Q: The target is a MarR family transcriptional regulator from Mycetocola reblochoni: MMTRSSDSDAPANEAGLDAASALITASARFARQATRIAEPQRSVIAWRVLATLHRDGPQRVGDLAVRERISQPTMTGVVKRLTDDGLLARSADPDDGRASLVDVTAHGAAELGLFRRRSAGRLLPALGRLDAAERDTLLAATALLDRLADALGEPAPEPPRSAEPTRGGEQSTP

The starting design is a 64-residue minibinder: SRLRRRRRRYKRLIRRGRYDEALDVATEVFGEERVRRLEDLFNPPEEFNRAIENEFDAKIRREQ

Predicted starting complex, target first:
């Protein structure tokens, strides 16, 4: 005896796949455009690497390449440029003297913070073209995107820290 | 090698401003997903082109 229980499941699964594909595509395009508006001379990958190191601490270049799904020579070029700019520093891996670790410098962390503020500031006119409900929906999605990225085991693109720019509000300016 | 010839063709097409054809060459070698990933990550055209060339070099090294 076969029961036909598939019609509501099949359309929901197909609609769910379409929605997930659309979400991925829209999120990636949004992140690219936001980054390009804020800092058109530095690639998205550079900011992603700085964010990863700031959040997770020192990493091997090979591990960064795997995380970002690009080749190690390509990631080595990214790291070299960031190191030459003073945003990263290298050190020997204490567990493997033939390997090196990279980490964000204090200058790199400061530049990441400024980039996040610029990104937020440049988004404000575009957000202003949305009505209030649209803006609220978009901003509420931030926590959901973070949760989904965590569930997938992959770092989410970090939300701009400028959404919480005053966490250490008594900090003096340099 | 065949990969080296494709890398040279890619570079030649870029020099001549034939960007869609250059992208087709890269896509034939690396696949649409990889090329799209690199487009997402590397904004200025010069950085994207350098990334593609590094991917060619990595692939050539693996196949030797």
């Amino acid at each position: 005896m076969m029961t036909r229980s598939s019609d509501s499941d099949a359309p929901a699964n197909e609609a769910g796949l379409d929605a997930a594909s659309a979400l991925i595509t829209a999120s990636a395009r949004f992140a690219r455009q936001a980054t390009r508006i804020a800092e058109p001379q530095r690639s998205v990958i550079a900011w992603r690497v700085l964010a990863t190191l700031h959040r997770d601490g020192p990493q091997r270049v090979g591990d960064l390449a795997v995380r970002e799904r690009i080749s190690q020579p390509t990631m080595t070029g990214v790291v070299k440029r960031l190191t030459d700019d003073g945003l990263l520093a290298r050190s020997a891996d204490p567990d493997d003297g033939r390997a090196s670790l990279v980490d964000v410098t204090a200058h790199g962390a400061a530049e990441l913070g400024l980039f996040r503020r610029r990104s937020a500031g440049r988004l404000l006119p575009a957000l202003g073209r949305l009505d209030a409900a649209e803006r609220d929906t978009l901003l509420a999605a931030t926590a959901l995107l973070d949760r989904l990225a965590d569930a997938l085991g992959e770092p989410a693109p970090e939300p701009p820290r400028s959404a919480e720019p005053t966490r250490g509000g008594e900090q003096s300016t340099p | 090698s065949r990969l080296r010839r494709r890398r040279r063709r890619y570079k030649r097409l870029i020099r001549r401003g034939r960007y869609d054809e250059a992208l087709d060459v890269a896509t034939e070698v690396f696949g649409e997903e990889r090329v799209r990933r690199l487009e997402d990550l590397f904004n200025p055209p010069e950085e994207f082109n350098r990334a593609i060339e590094n991917e060619f070099d990595a692939k050539i090294r693996r196949e030797q």

Where do they meet?

A: The site includes the target's helical residues R32, R36, V44, I45, R48, E68, P73, T74, V78 and R81, and its loop residues P40 to S43 and R69 to S71. The binder faces it with its third and fourth helices and the loop between them. All structures and effects on binding here are inferred from computer predictions, not measured.

Q: I only have budget for candidates that improve binding. Does P44Y with N54Y qualify?

A: It doesn't; predicted binding is about flat. In the binder's loop, P44 touches target S43, and tyrosine also reaches P40 and R42. In helix 4, Y54 keeps the asparagine's contacts with target P73 and T74 and adds G77. Binder D40, however, loses its salt bridge to target R32, so gains and losses may cancel.

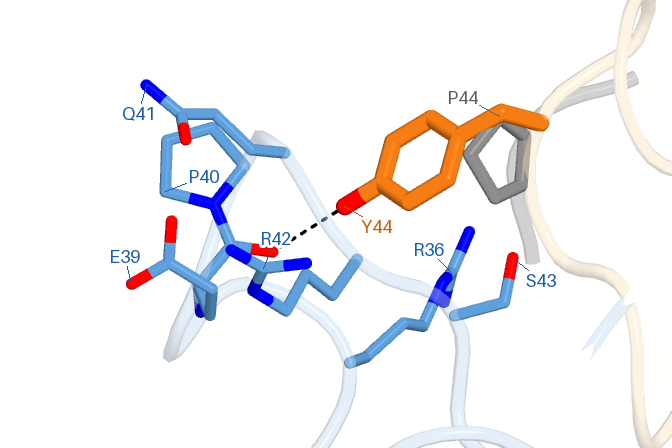
P44Y near target R36, P40, R42 and S43, with the old side chain gray, the new one orange and target residues blue. Dashes in these pictures mark polar contacts in a single prediction; the text counts only contacts that most of the models share.

Q: Suppose I say R37H would impair recognition of the target. True?

A: Not true; recognition is predicted to improve. R37, in helix 3, forms a salt bridge with target E68 but sits near the positive R48 and R69. Histidine gives up that bridge, keeps the hydrogen bond to the E68 backbone and adds hydrogen bonds to R69. A mostly neutral side chain probably suits this spot because it bonds without repelling the arginines. This candidate becomes the working design.

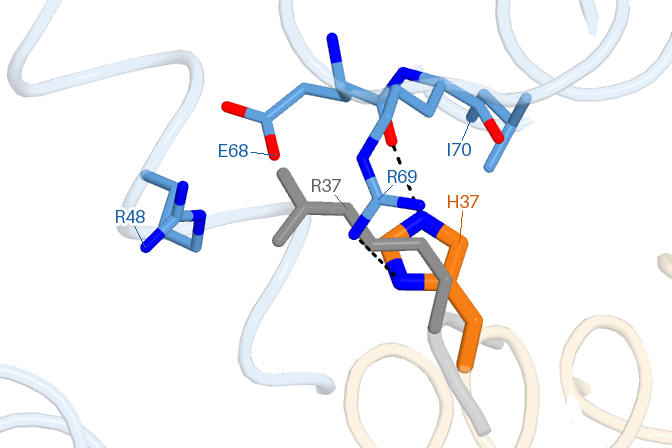
R37H with target R48, E68, R69 and I70.

Q: Identify the impact of E47T on binding strength.

A: Predicted strength decreases. E47, in helix 4, hydrogen-bonds to target S43 and pairs with R81. Threonine keeps the hydrogen bond but is short and uncharged, and the lost salt bridge is the likely cost. Binder P44 also loses contact with S43.

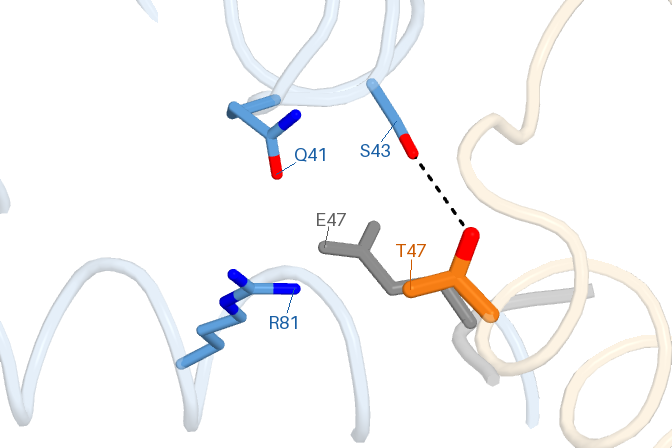
E47T with target Q41, S43 and R81.

Q: What's the binding outcome of R61Y?

A: No meaningful shift is predicted. R61, late in helix 4, only grazes target P73, and tyrosine makes no lasting contact, so little is at stake.

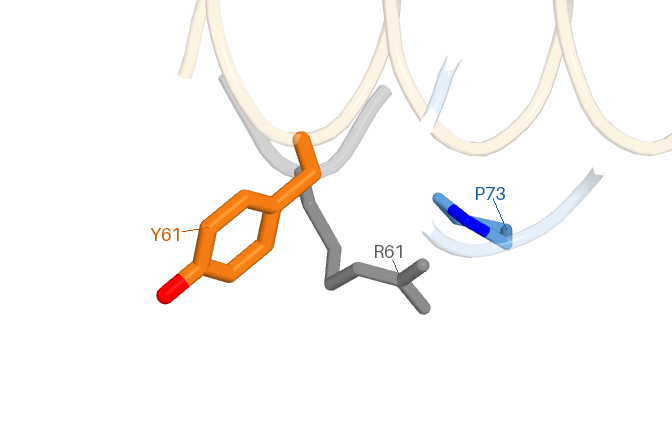
R61Y beside target P73.

Q: Consider L41H with E55S. Does it raise, lower or preserve binding?

A: It lowers predicted binding sharply. L41, in helix 3, rests against target I45 and makes backbone hydrogen bonds with V44 and I45. E55, in helix 4, hydrogen-bonds to target S71 and T74. Histidine is more polar than leucine and serine may be too short, but the candidate has no reliable modelled placement, and neither substitution can be singled out.

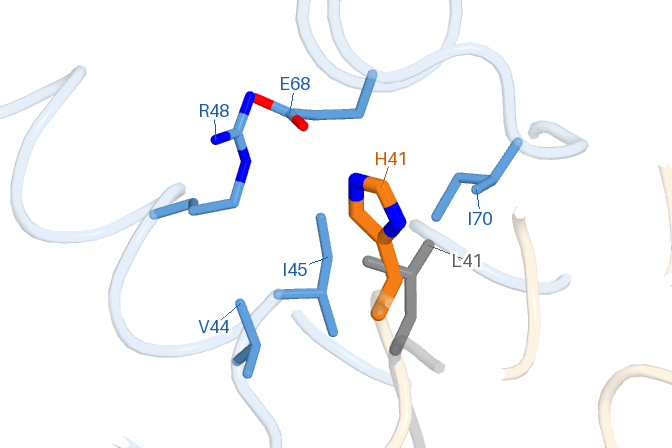
L41H with target V44, I45, R48, E68 and I70.

Q: Tell me whether F42Q affects binding.

A: It seems to: predicted binding weakens greatly. The ring of F42, in the binder's loop, nestles against target I45, T74 and V78. With glutamine, the binder's position on the target becomes uncertain. A polar amide is probably a poor replacement on this largely hydrophobic patch.

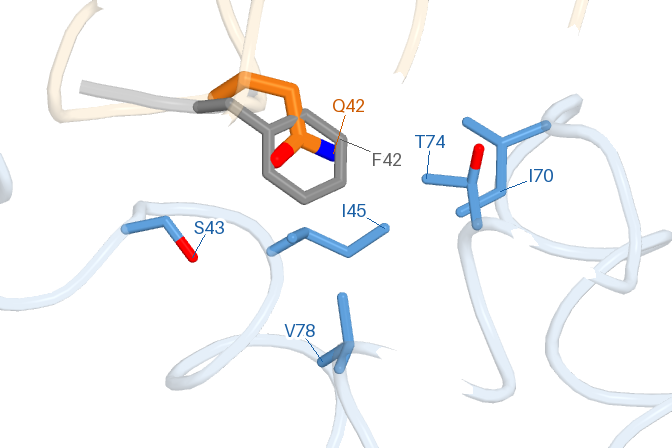
F42Q with target S43, I45, I70, T74 and V78.

Q: Does E39H qualify as an improvement?

A: It doesn't; computed binding stays level. Position 39, in helix 3, hydrogen-bonds to target R36 through its own backbone, which histidine does just as glutamate does.

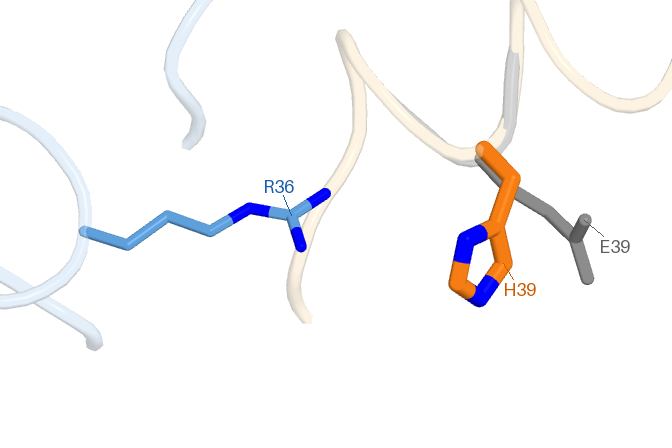
E39H beside target R36.

Q: E39D with D40A would impair recognition. True?

A: True, predicted recognition is impaired. Aspartate at 39 loses the backbone bond to target R36 and only brushes R32. Its neighbour D40 lightly touches target R32, R36 and V44 in this working design, and alanine keeps faint contact with R32 and V44. Binder P44 also leaves target S43. The backbone may shift, though either substitution could be responsible.

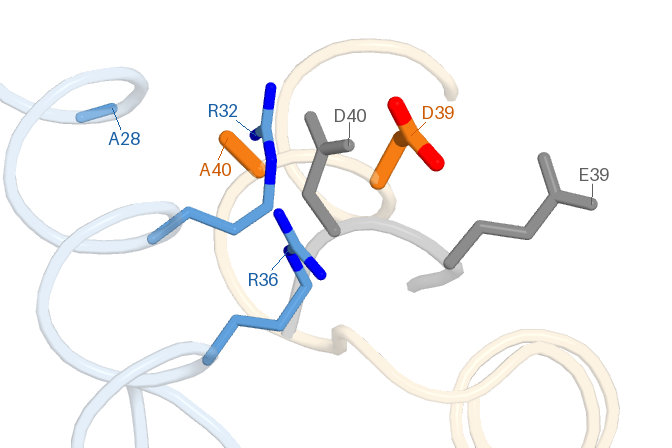
E39D and D40A with target A28, R32 and R36.

Q: What is the impact of E39M on binding strength?

A: Predicted strength is essentially unaffected. Methionine also preserves the backbone bond to target R36, which suggests that this bond matters more than a negative charge at 39.

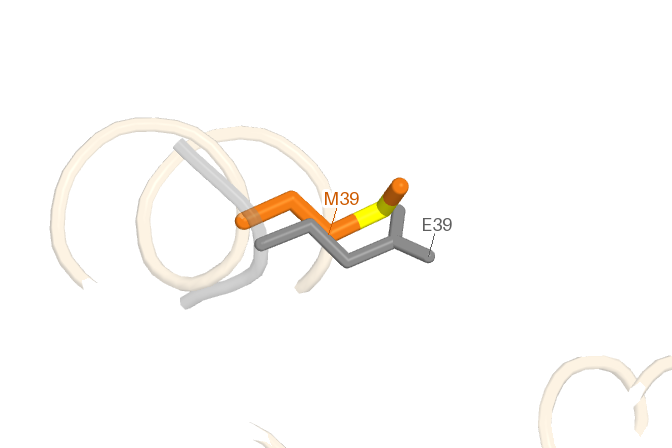
E39M, with no target residue close enough to be drawn.

Q: What's the outcome of R61H?

A: No meaningful change in modelled binding. Like tyrosine, histidine drops the glancing contact with target P73, so this position appears peripheral.

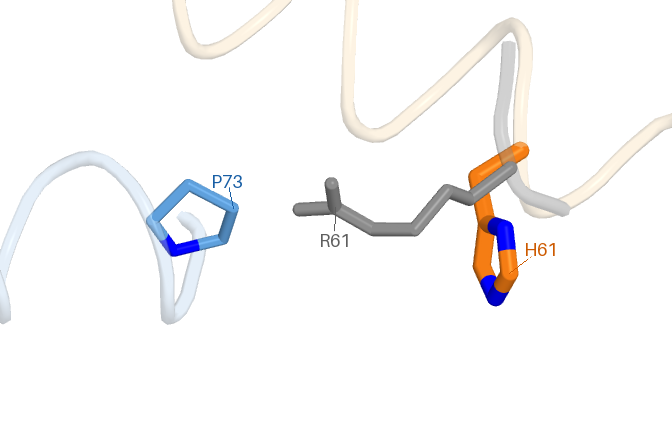
R61H beside target P73.

Q: Does E47K raise, lower or preserve binding?

A: It lowers predicted binding greatly. Lysine loses the hydrogen bond to target S43 and puts a positive charge beside R81, where glutamate forms a salt bridge. Contacts shift elsewhere too: binder P44 leaves S43, while binder E33 pairs with target R69 and F42 reaches I70. Threonine removes the attraction and lysine turns it into repulsion, which fits the larger loss here.

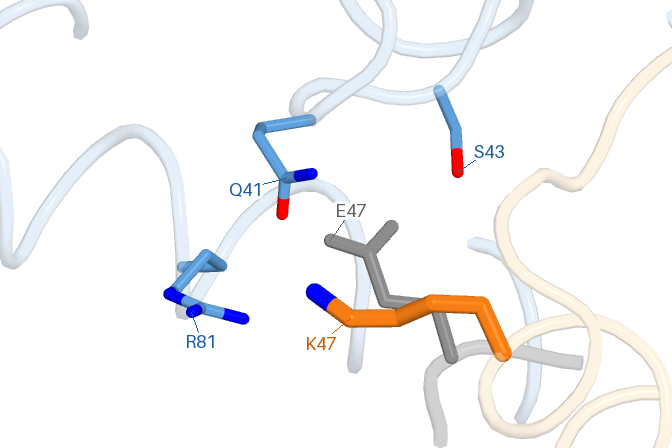
E47K with target Q41, S43 and R81.

Q: Tell me whether R6L with D24A affects binding.

A: It seems to: predicted binding improves. These positions lie in binder helices 1 and 2, and neither holds a contact with the target before or after, so contacts don't explain the gain. Leucine and alanine both favor helices and might steady the fold, but that is conjecture, and their contributions can't be separated. Both join R37H in the working design.

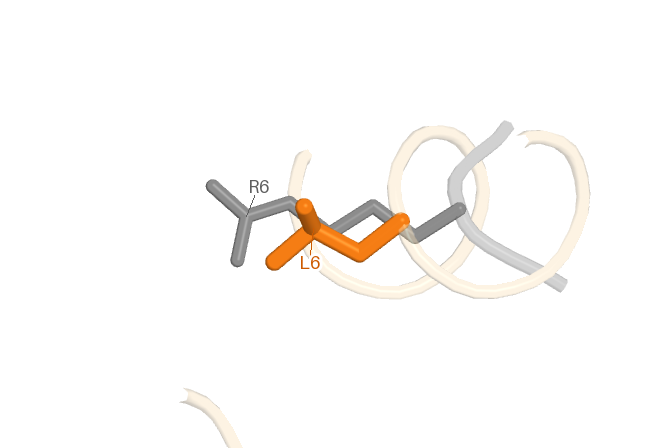
R6L, with no target residue close enough to be drawn.

Q: Does D40L with L41E earn a place in my budget?

A: It doesn't; predicted binding falls steeply. L40 still lies against target R32 and gains a backbone bond to R36, but loses the R32 salt bridge that aspartate makes in the current working design. E41 keeps the backbone bonds to target V44 and I45 and pairs with R48, yet loses the packing against I45 and approaches the negative E68. Both candidates that replace L41 with a polar residue fare badly, suggesting a need for hydrophobicity, though each carries a second substitution.

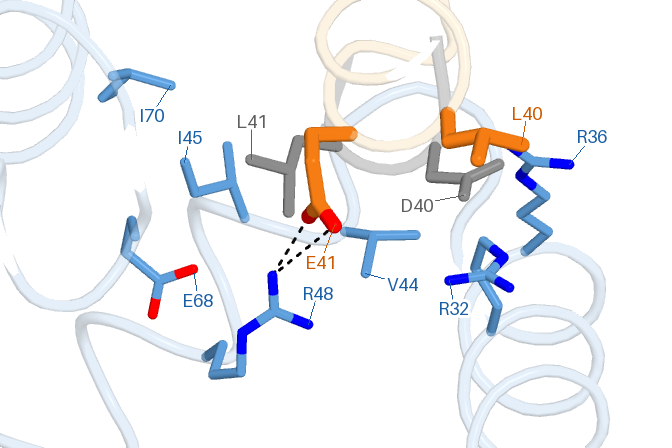
D40L and L41E with target R32, R36, V44, I45, R48, E68 and I70.

Q: R36E with N43D, both on the binder, would impair recognition. True?

A: True, according to the prediction. Binder position 36, in helix 3, stays clear of the target either way. N43, in the loop, lies against target R36 and S43 and hydrogen-bonds with S43 and the V44 backbone. Aspartate keeps those bonds and gains a salt bridge to target R36, but packs less against S43. This pair alone can't show which substitution costs more.

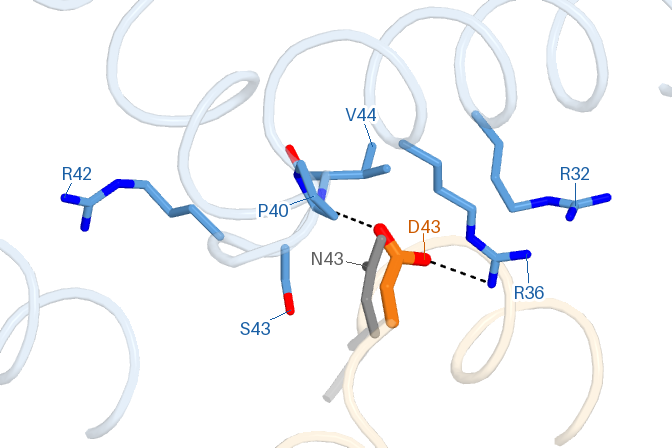
N43D with target R32, R36, P40, R42, S43 and V44.

Q: Identify the impact of E53L.

A: Computed binding strength is about the same. Although position 53 is in helix 4, neither glutamate nor leucine engages the target there.

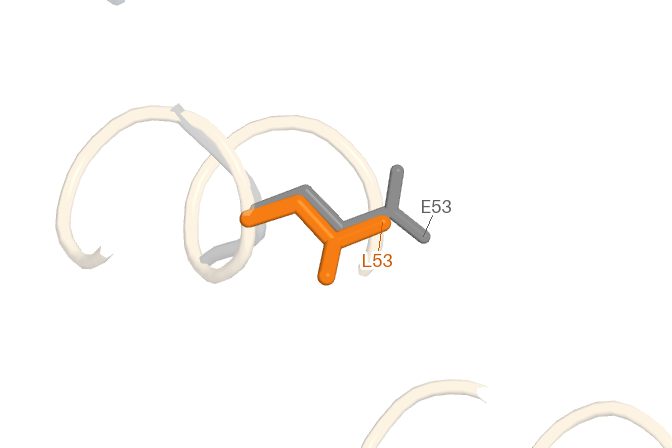
E53L, with no target residue close enough to be drawn.

Q: What's the outcome of N43D by itself?

A: A predicted reduction, so the earlier drop doesn't require R36E. Again the salt bridge to target R36 forms and the packing against S43 goes. The new charge pair apparently fails to make up for a poorer fit against the target's loop.

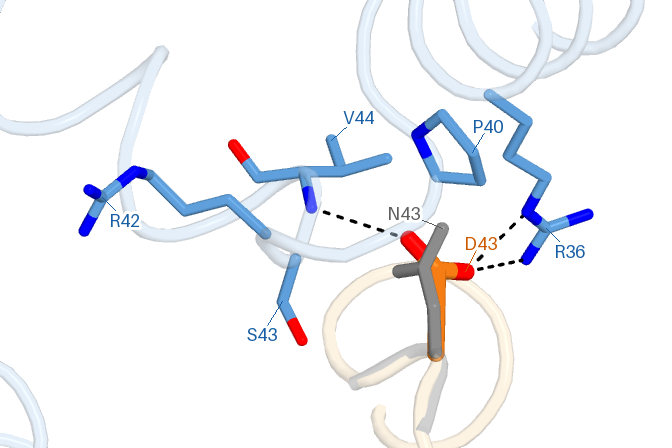
N43D with target R36, P40, R42, S43 and V44.

Q: Consider N43D with R50D. Does it raise, lower or preserve binding?

A: It roughly preserves predicted binding. R50, in helix 4, sits near the like-charged target R81. Aspartate removes that repulsion while making only slight contact, and binder E47 now packs against R81. D43 keeps both its salt bridge to target R36 and its packing against S43. R50D thus seems to offset the cost of N43D, though its effect alone is unknown. Neither is carried forward.

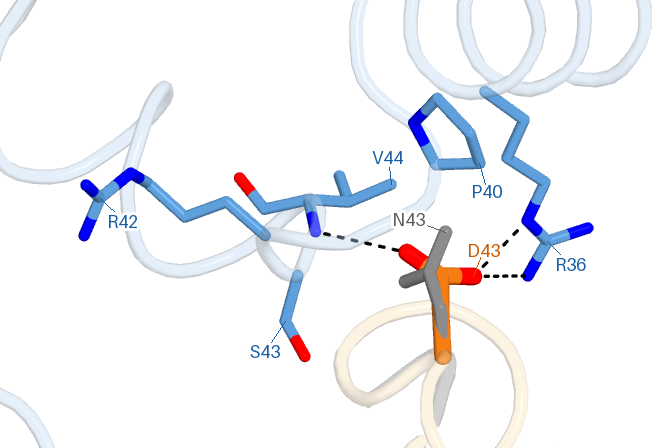
N43D, from the candidate that also carries R50D, with target R36, P40, R42, S43 and V44.

Q: Which design is best overall?

A: The working design with R6L, D24A and R37H, which is predicted to bind far better than the start, with a confidently modelled interface: SRLRRLRRRYKRLIRRGRYDEALAVATEVFGEERVRHLEDLFNPPEEFNRAIENEFDAKIRREQ

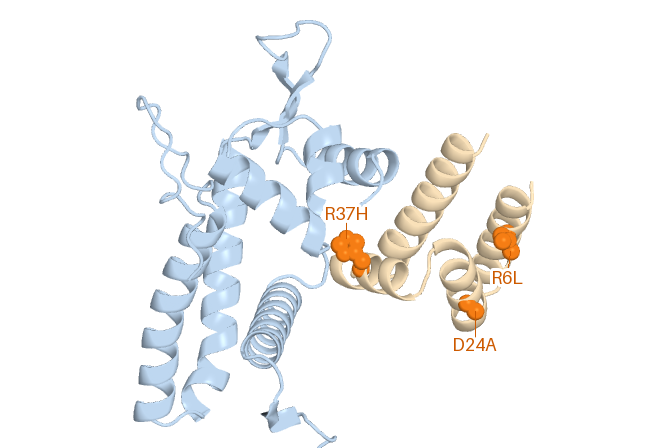
The final complex, with the target pale blue, the binder pale orange and the side chains that differ from the start as orange spheres.

Q: What does this target want from a binder?

A: The predictions favor a hydrophobic centre with well-matched polar contacts around it. Binder F42 covers target I45, T74 and V78, and L41 packs against I45 while its backbone bonds to V44 and I45. Polar replacements look best avoided, with the clearest evidence at 42.

Around that centre, they favor histidine over arginine at 37, beside target E68 and R69, and glutamate at 47, facing S43 and R81. Asparagine is the safer choice at 43. D40 against target R32 and E55 against S71 and T74 look worth keeping, though neither is changed alone. Position 39 accepts histidine or methionine with its backbone bond intact, and 53 and 61 tolerate the substitutions tried.

Positive charge close to the target's arginines appears unfavorable, especially at 47, yet an added salt bridge or extra contact is no guarantee of a predicted gain. Positions away from the interface can matter too, as L6 and A24 together suggest.